The target is a DUF3783 domain-containing protein from Eubacteriales, possibly just one domain of it.

Target sequence: MREMVLYYNTVQNPNVAKLKGVLVRMGVRIKNITPEQVTQTVGYLAGIEGYPESEIPEVLPVIEEEMLVMRGFTSRRMDELLMNLRKAGVPKIALKAVVTESNCGWSFYHLYEEIREEHKKMSL

Starting antibody Fv, with heavy (HC) and light (LC) chains each numbered sequentially: VH: EVQLVESGGGLVQPGGSLRLSCAASGFTFSDRYIHWVRQAPGKGLEWVGLINTASGKTIYDPKFQDRATISADNSKNTAYLQMNSLRAEDTAVYYCARQRGVALDYWGQGTLVTVSS VL: DIQMTQSPSSLSASVGDRVTITCRASRDVNDFLNWYQQKPGKAPKVLIYYAKRLEEGVPSRFSGSGSGTDYTLTISSLQPEDFATYYCLQYFKRPLTFGQGTKVEIK

Co-folded model of the target and the binder:
């Protein structure tokens, strides 16, 4: 399966060009996630068959943090990506996840809440 | 500390207008959804509408859309609710609340509007 | 409009009781549902968001469950400070709609 990143960015992030440059150099496909798409399933956003487009709520949930969600990476390729981002001067992205069979059916916002809660627990 | 303070309530005659203010402090105002919610005496909560302070986009309960205007002034960290053609059933405590993620996590104390002849 | 029907409208309970409040939506709200507590003369306070997520600073005796059209707020051991009115709120479709409220009173 081709390597892909679902990337959610906050407004005014100066590191976006550097991050995308690393992804292009590594041959990783980039899917930019917009604020209007955060209620779509991870599987739909990743282009996985069997995950249809979801009805969009009138009042959109707000994601206030950068997110990097990886699909189709081996452990070695994930380490390479993270190393290359660091070398390119991209600050560490706190909210990272891997697409799994169990989270494919979750909305992108649900995934955000899950990884944010896990990150908060590890900070305690 | 996060604070929201409503003002501008009071006694208004039927058919009149009011403009409520929601002064915000303790957080970045210009990248938030701010909601207006009202509660008639002894009754439940009713959503009026919202503004996205970053874009200026507003969304209303359709029953208020032709007589309510929500606005914001980011230089003053203040949101506004203008209502026209007031009726007795508009008598309520009016709250503003900020949205964080999906939660209305901070609310003002409310301002009472009484519509009575 | 999506109608939110809470059950019961009121209840009497003793300190230490397990309290269950339900909220039924007229259509699927896809977990876009919050629970709020309101004490007399005060603004509402969020307890649970996104159906099941506990707001920071809210005691763990509060929990949310359910999906689709049927959602539940549970207080595992009622405390004196929990006597209040509770509201669900759906934010899936405009207009955002609250349930009619459930008043929890001391027995």
């Amino acid at each position: 399966m081709r390597e892909m990143v679902l990337y959610y960015n906050t407004v005014q992030n100066p590191n976006v060009a550097k991050l995308k440059g690393v992804l292009v150099r590594m041959g990783v496909r980039i899917k930019n996630i917009t604020p209007e798409q955060v209620t779509q399933t991870v599987g739909y956003l990743a282009g996985i068959e069997g995950y249809p487009e979801s009805e969009i709520p009138e009042v959109l949930p707000v994601i206030e943090e950068e997110m990097l969600v990886m699909r189709g990476f081996t452990s070695r390729r994930m380490d390479e990506l993270l190393m290359n981002l660091r070398k390119a001067g991209v600050p560490k992205i706190a909210l990272k996840a891997v697409v799994t069979e169990s989270n494919c059916g979750w909305s992108f916002y649900h995934l955000y809440e899950e990884i944010r809660e896990e990150h908060k627990k590890m900070s305690l | 500390e996060v604070q929201l303070v409503e003002s501008g309530g009071g006694l208004v005659q039927p058919g009149g207008s009011l403009r409520l203010s929601c002064a915000a402090s303790g957080f970045t105002f210009s990248d938030r959804y701010i909601h207006w919610v009202r509660q008639a005496p002894g009754k439940g909560l009713e959503w009026v509408g919202l503004i996205n302070t970053a874009s200026g986009k507003t969304i209303y309960d359709p029953k208020f859309q032709d007589r309510a205007t929500i606005s914001a002034d980011n230089s003053k960290n203040t949101a506004y609710l203008q209502m026209n053609s007031l009726r007795a059933e508009d008598t309520a405590v009016y709250y503003c609340a900020r949205q964080r993620g999906v939660a209305l996590d901070y609310w003002g104390q409310g301002t009472l509007v009484t519509v009575s002849s | 409009d999506i109608q939110m029907t809470q059950s019961p409208s009121s209840l009497s309970a003793s300190v230490g009781d397990r309290v269950t409040i339900t909220c039924r939506a007229s259509r699927d709200v896809n977990d876009f549902l919050n629970w709020y507590q309101q004490k007399p003369g005060k603004a509402p306070k969020v307890l649970i968001y996104y159906a099941k997520r506990l707001e920071e600073g809210v005691p763990s005796r509060f929990s949310g469950s359910g999906s689709g059209t049927d959602y539940t707020l549970t207080i595992s051991s009622l405390q004196p400070e929990d006597f209040a009115t509770y509201y669900c709120l759906q934010y899936f479709k405009r207009p955002l709609t609250f349930g009619q409220g459930t008043k929890v009173e001391i027995k």

Every structure and binding effect described here comes from prediction rather than measurement.

## Trial 1: HC Gly101

Next to the parent, here the starting design, the variant with leucine in place of HC Gly101 is predicted to bind far worse. In the parent, this CDR-H3 glycine forms a backbone-to-backbone hydrogen bond with target Val62. The variant cannot be placed on the target with confidence. A bulky side chain plausibly crowds a spot where the two backbones must meet.

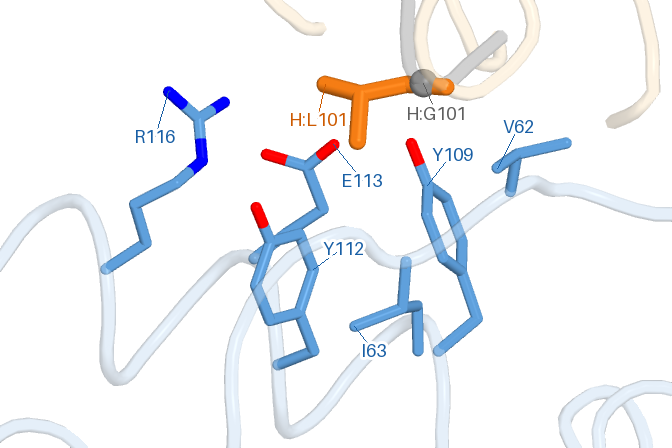
Leucine in place of HC Gly101 near target Val62, Tyr109 and Glu113, with the old side chain gray, the new one orange and target residues blue. Throughout, dashed lines are the polar contacts of just the one model drawn; the text goes by what most predictions agree on, which may be fewer bonds.

## Trial 2: HC Ile59 and LC Leu96

The variant with tyrosine in place of HC Ile59 and isoleucine in place of LC Leu96 is expected to bind much less strongly. Ile59, in CDR-H2, only grazes target Glu58, while Leu96, in CDR-L3, rests against target Val59. No reliable pose emerges, and the loss cannot be assigned to either swap alone.

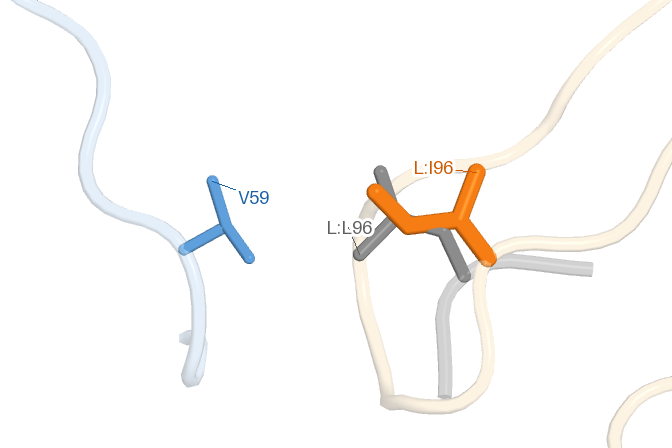
Isoleucine in place of LC Leu96, with target Val59.

## Trial 3: LC Leu96

Here is the prediction for phenylalanine in place of LC Leu96: binding is down. The parent's leucine lies against target Val59, whereas the variant's position is uncertain. Both side chains are hydrophobic, so shape and size may matter here as well as hydrophobicity.

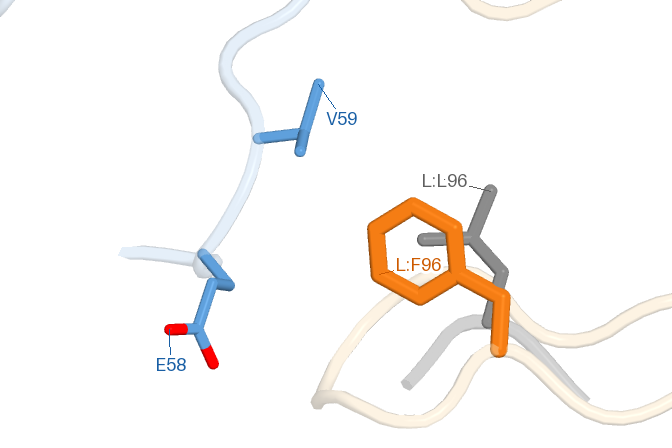
Phenylalanine in place of LC Leu96, with target Glu58 and Val59.

## Trial 4: HC Val102

Modelling asparagine in place of HC Val102 suggests far poorer binding. This CDR-H3 valine nestles against target Pro61 and Tyr109, and the variant finds no convincing fit. Asparagine's longer side chain may be hard to accommodate beside these rings, or its amide may lack suitable partners.

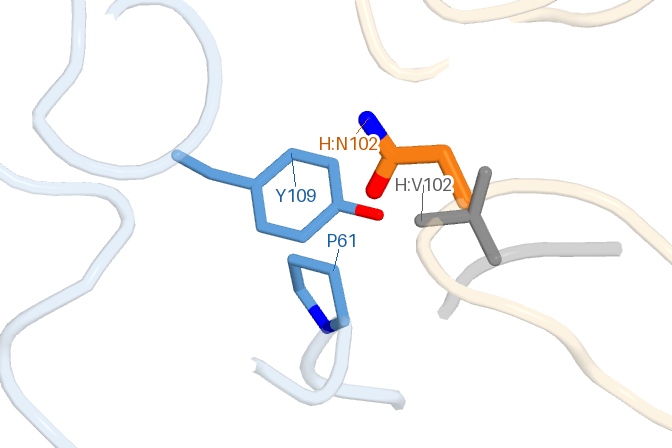
Asparagine in place of HC Val102, with target Pro61 and Tyr109.

## Trial 5: LC Tyr50 and Arg53

The binder takes leucine in place of LC Tyr50 and histidine in place of LC Arg53, and its predicted affinity falls. Both sit in CDR-L2. Tyr50 hydrogen-bonds to target Ser107 and leans on Tyr109 and His110, while Arg53 lies along target Glu113 and Glu114, forming a salt bridge with the latter.

The new binding geometry is unresolved. Leucine lacks the ring and hydroxyl, and histidine is short and mostly neutral, so either could be responsible.

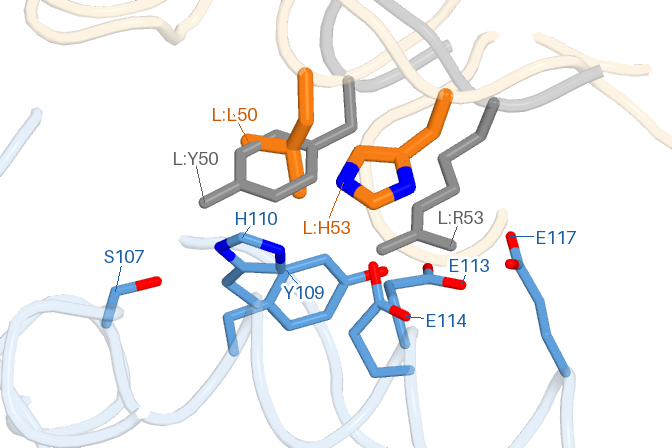
Leucine in place of LC Tyr50 and histidine in place of LC Arg53, with target Ser107, Tyr109, His110, Glu113 and Glu114.

## Trial 6: HC Arg100 and LC Tyr49

Compared with the parent, the variant with leucine in place of HC Arg100 and proline in place of LC Tyr49 is expected to bind worse. Arg100, in CDR-H3, sits near the like charge of target Arg116. Tyr49, a framework residue, touches and hydrogen-bonds to target Glu113.

No dependable pose results. Proline cannot make that side-chain bond and may distort the strand, but the two swaps' effects are not separable.

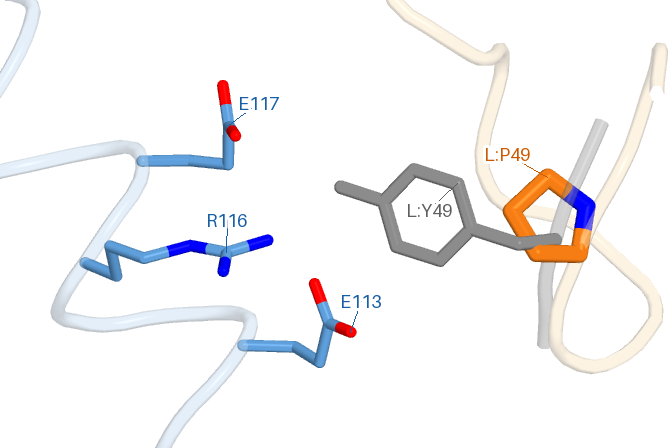
Proline in place of LC Tyr49, with target Glu113, Arg116 and Glu117.

## Trial 7: HC Leu50 and LC Phe92

The variant with phenylalanine in place of HC Leu50 and aspartate in place of LC Phe92 is predicted to bind far more weakly. Leu50, in CDR-H2, contacts target Val59. Phe92, in CDR-L3, covers target Glu55 and Pro57, and its backbone hydrogen-bonds to that of Glu58.

The variant does not dock confidently. Aspartate brings negative charge to an acidic loop, and phenylalanine may crowd Val59; either could contribute.

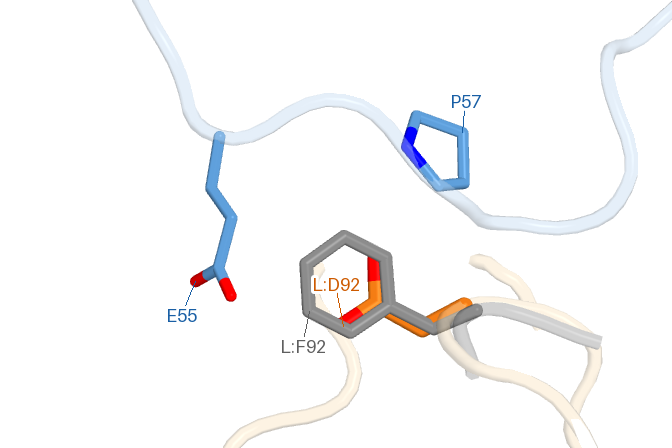
Aspartate in place of LC Phe92, with target Glu55 and Pro57 and the variant laid onto the parent's pose.

## Trial 8: LC Arg94

For tyrosine in place of LC Arg94, the computed call is that binding is down. The CDR-L3 arginine lies against target Glu58, while the tyrosine's contacts cannot be established. A flexible, positive side chain probably suits this acidic neighborhood better than a neutral ring.

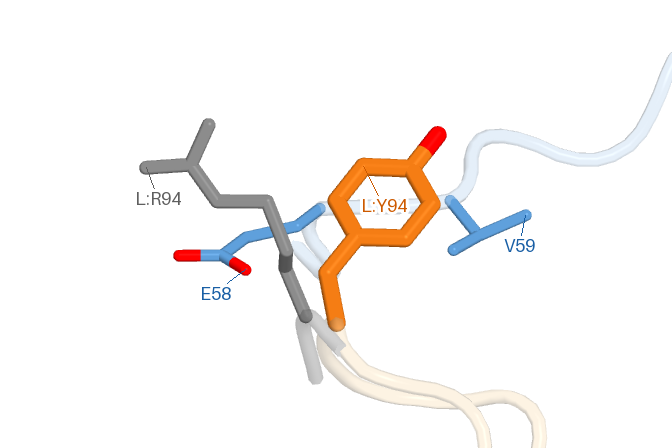
Tyrosine in place of LC Arg94, with target Glu58 and Val59.

## Trial 9: HC Arg100

Modelling glutamate in place of HC Arg100 points to much poorer binding. Reversing the charge might seem to relieve repulsion from target Arg116, yet the variant has no trustworthy pose. The parent's contacts do not explain this. The site is acidic overall, which may count for more than one nearby arginine.

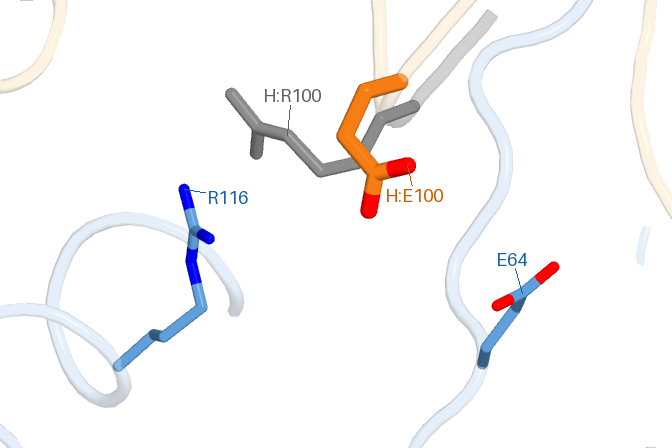
Glutamate in place of HC Arg100, with target Glu64 and Arg116.

## Trial 10: HC Val102

The binder takes serine in place of HC Val102, and its predicted affinity rises. Serine keeps valine's contacts with target Pro61 and Tyr109 and adds a hydrogen bond from its backbone to Tyr109. Elsewhere, LC Arg53 gains a salt bridge with target Glu117, and LC Tyr91 a backbone-to-backbone hydrogen bond with target Val59.

Since asparagine is also polar, serine's small size is the likelier advantage, perhaps letting the loop settle closer. This variant becomes the parent.

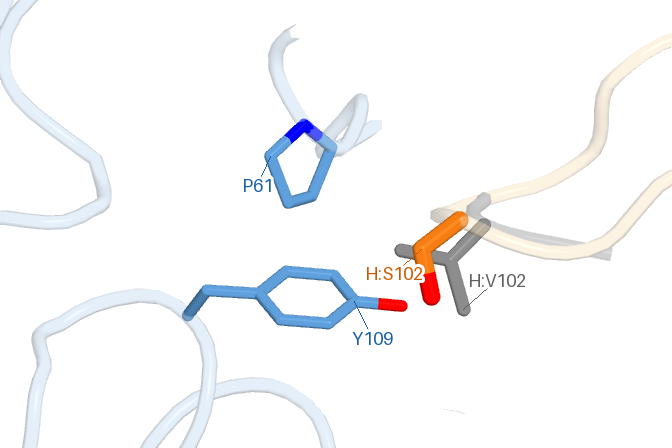
Serine in place of HC Val102, with target Pro61 and Tyr109.

## Trial 11: LC Tyr91

Next to the new parent, the variant with methionine in place of LC Tyr91 is predicted to bind far better. This CDR-L3 position loses its backbone bond to target Val59, and methionine merely brushes Pro57 and Val59, so its own contacts do not explain the gain.

Nearby, HC Ser102 leaves target Pro61 but gains a side-chain hydrogen bond to Tyr109. LC Lys93 now touches target Glu58, and the LC Arg94 backbone hydrogen-bonds to that residue. A slimmer, flexible side chain may let these neighbors seat better. The swap is carried forward.

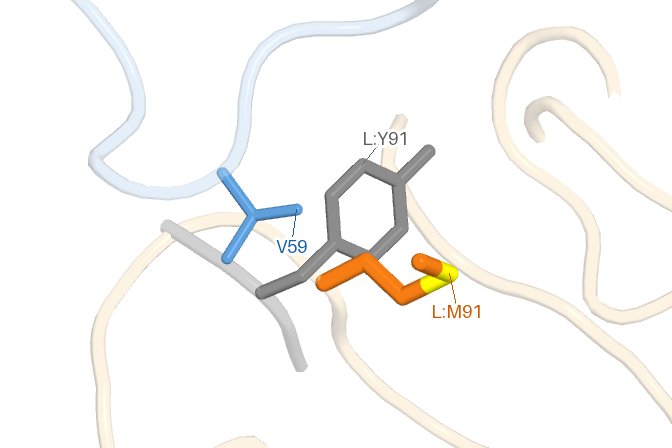
Methionine in place of LC Tyr91, with target Val59.

## Trial 12: HC Tyr33 and Gly101

The variant with asparagine in place of HC Tyr33 and serine in place of HC Gly101 is predicted to bind more strongly. In CDR-H1, tyrosine's packing against target Val59 gives way to faint contact with Val59 and Leu60. Ser101 preserves the backbone bond to target Val62 and adds hydrogen bonds to Tyr109 and Glu113, although LC Tyr50 loses its bond to target Ser107.

Serine apparently fits where leucine does not, but neither swap is tested alone, so the gain belongs to the pair. Both join the parent.

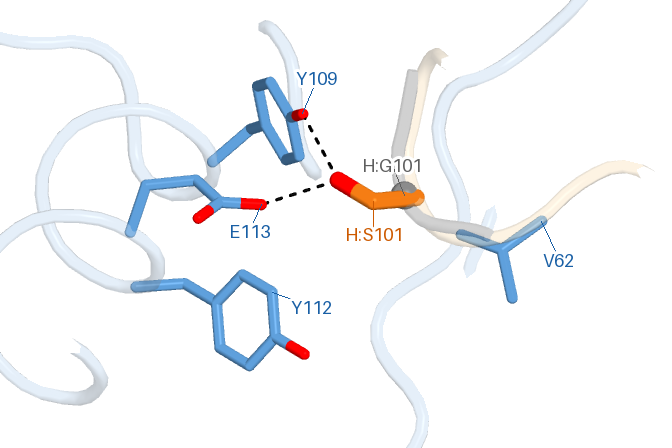
Serine in place of HC Gly101, with target Val62, Tyr109, Tyr112 and Glu113.

## Trial 13: HC Ser102 and LC Tyr49

Here is the prediction for threonine in place of both HC Ser102 and LC Tyr49: binding is sharply down. Thr102 still touches target Tyr109 but loses serine's hydrogen bond. Thr49 makes no lasting contact, whereas tyrosine bonds to target Glu113 and Arg116. HC Ser101 also loses its bonds to Tyr109 and Glu113, and LC Glu56 its salt bridge with target Lys120.

New contacts, including an LC Arg53 salt bridge with Glu113, evidently do not compensate. Threonine may be too bulky at 102, too short at 49, or both.

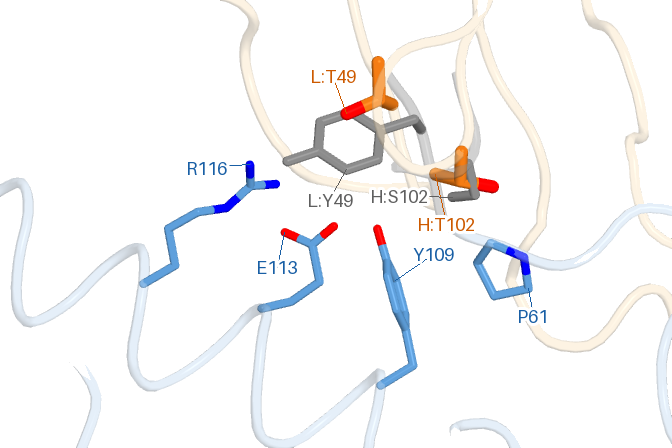
Threonine in place of HC Ser102 and LC Tyr49, with target Pro61, Tyr109, Glu113 and Arg116.

## Trial 14: LC Tyr50

Modelling serine in place of LC Tyr50 suggests far weaker binding. Tyrosine's packing against target Tyr109 and His110 is traded for a hydrogen bond to Tyr109. LC Lys93 and Arg94 also lose their recently gained contacts with target Glu58. The broad ring seems to matter more than a hydroxyl, consistent with the earlier variant carrying leucine here.

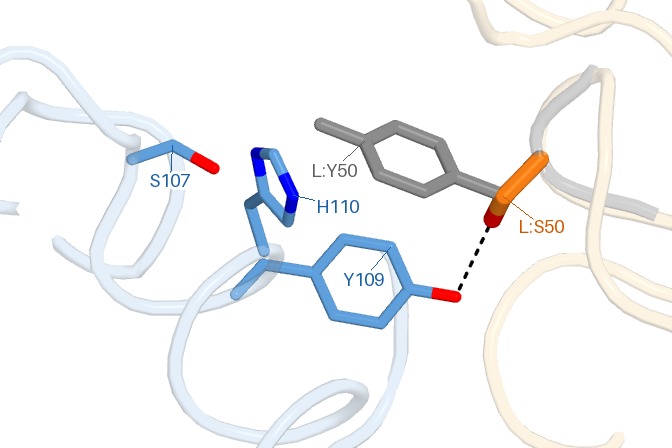
Serine in place of LC Tyr50, with target Ser107, Tyr109 and His110.

## Trial 15: LC Lys93

The binder takes arginine in place of LC Lys93, and its predicted affinity holds about steady. Arginine keeps the salt bridge with target Glu55, but loses lysine's packing against Glu55 and Glu58 and its hydrogen bond to the Ile56 backbone. LC Arg94 gains a salt bridge with Glu58, perhaps offsetting this. The parent retains lysine.

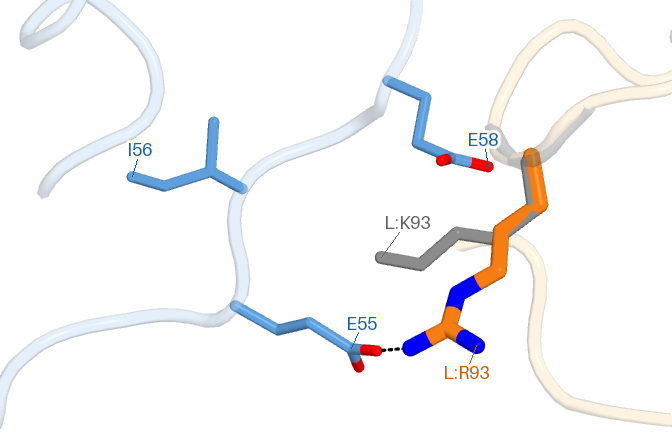
Arginine in place of LC Lys93, with target Glu55, Ile56 and Glu58.

## The resulting design

The best design is the trial 12 variant, carrying HC Asn33, Ser101 and Ser102 and LC Met91. It has a confidently modelled interface and is predicted to bind far better than the start.

Final sequence: VH: EVQLVESGGGLVQPGGSLRLSCAASGFTFSDRNIHWVRQAPGKGLEWVGLINTASGKTIYDPKFQDRATISADNSKNTAYLQMNSLRAEDTAVYYCARQRSSALDYWGQGTLVTVSS VL: DIQMTQSPSSLSASVGDRVTITCRASRDVNDFLNWYQQKPGKAPKVLIYYAKRLEEGVPSRFSGSGSGTDYTLTISSLQPEDFATYYCLQMFKRPLTFGQGTKVEIK

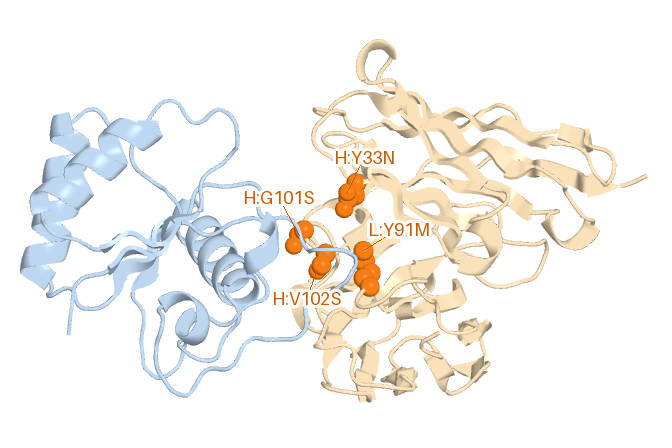
The final complex, with the target pale blue, the binder pale orange and side chains that differ from the start shown as orange spheres.

## What this target wants

Along the target's acidic loop, from Glu55 to Glu64, the predictions favor positive side chains: LC Arg27 and Lys93 (or arginine) at Glu55, LC Arg94 at Glu58, and HC Arg32 at Glu64. LC Phe32 and Phe92 cover target Pro57, and HC Leu50 and LC Leu96 meet Val59. Methionine is favored over tyrosine at LC 91.

Against the target's helix, the predictions favor small hydrogen-bonding residues at HC 101 and 102, with serines reaching Tyr109 and Glu113. Tyrosines at LC 49 and 50 supply broad contact, flanked by salt bridges from LC Arg53 to target Glu114 and LC Glu56 to target Lys120.

The predictions argue against larger side chains at HC 101 and 102, phenylalanine at LC 96, and shrinking the contacting aromatics of the LC. They also disfavor glutamate at HC 100, even though the arginine there sits near a like charge.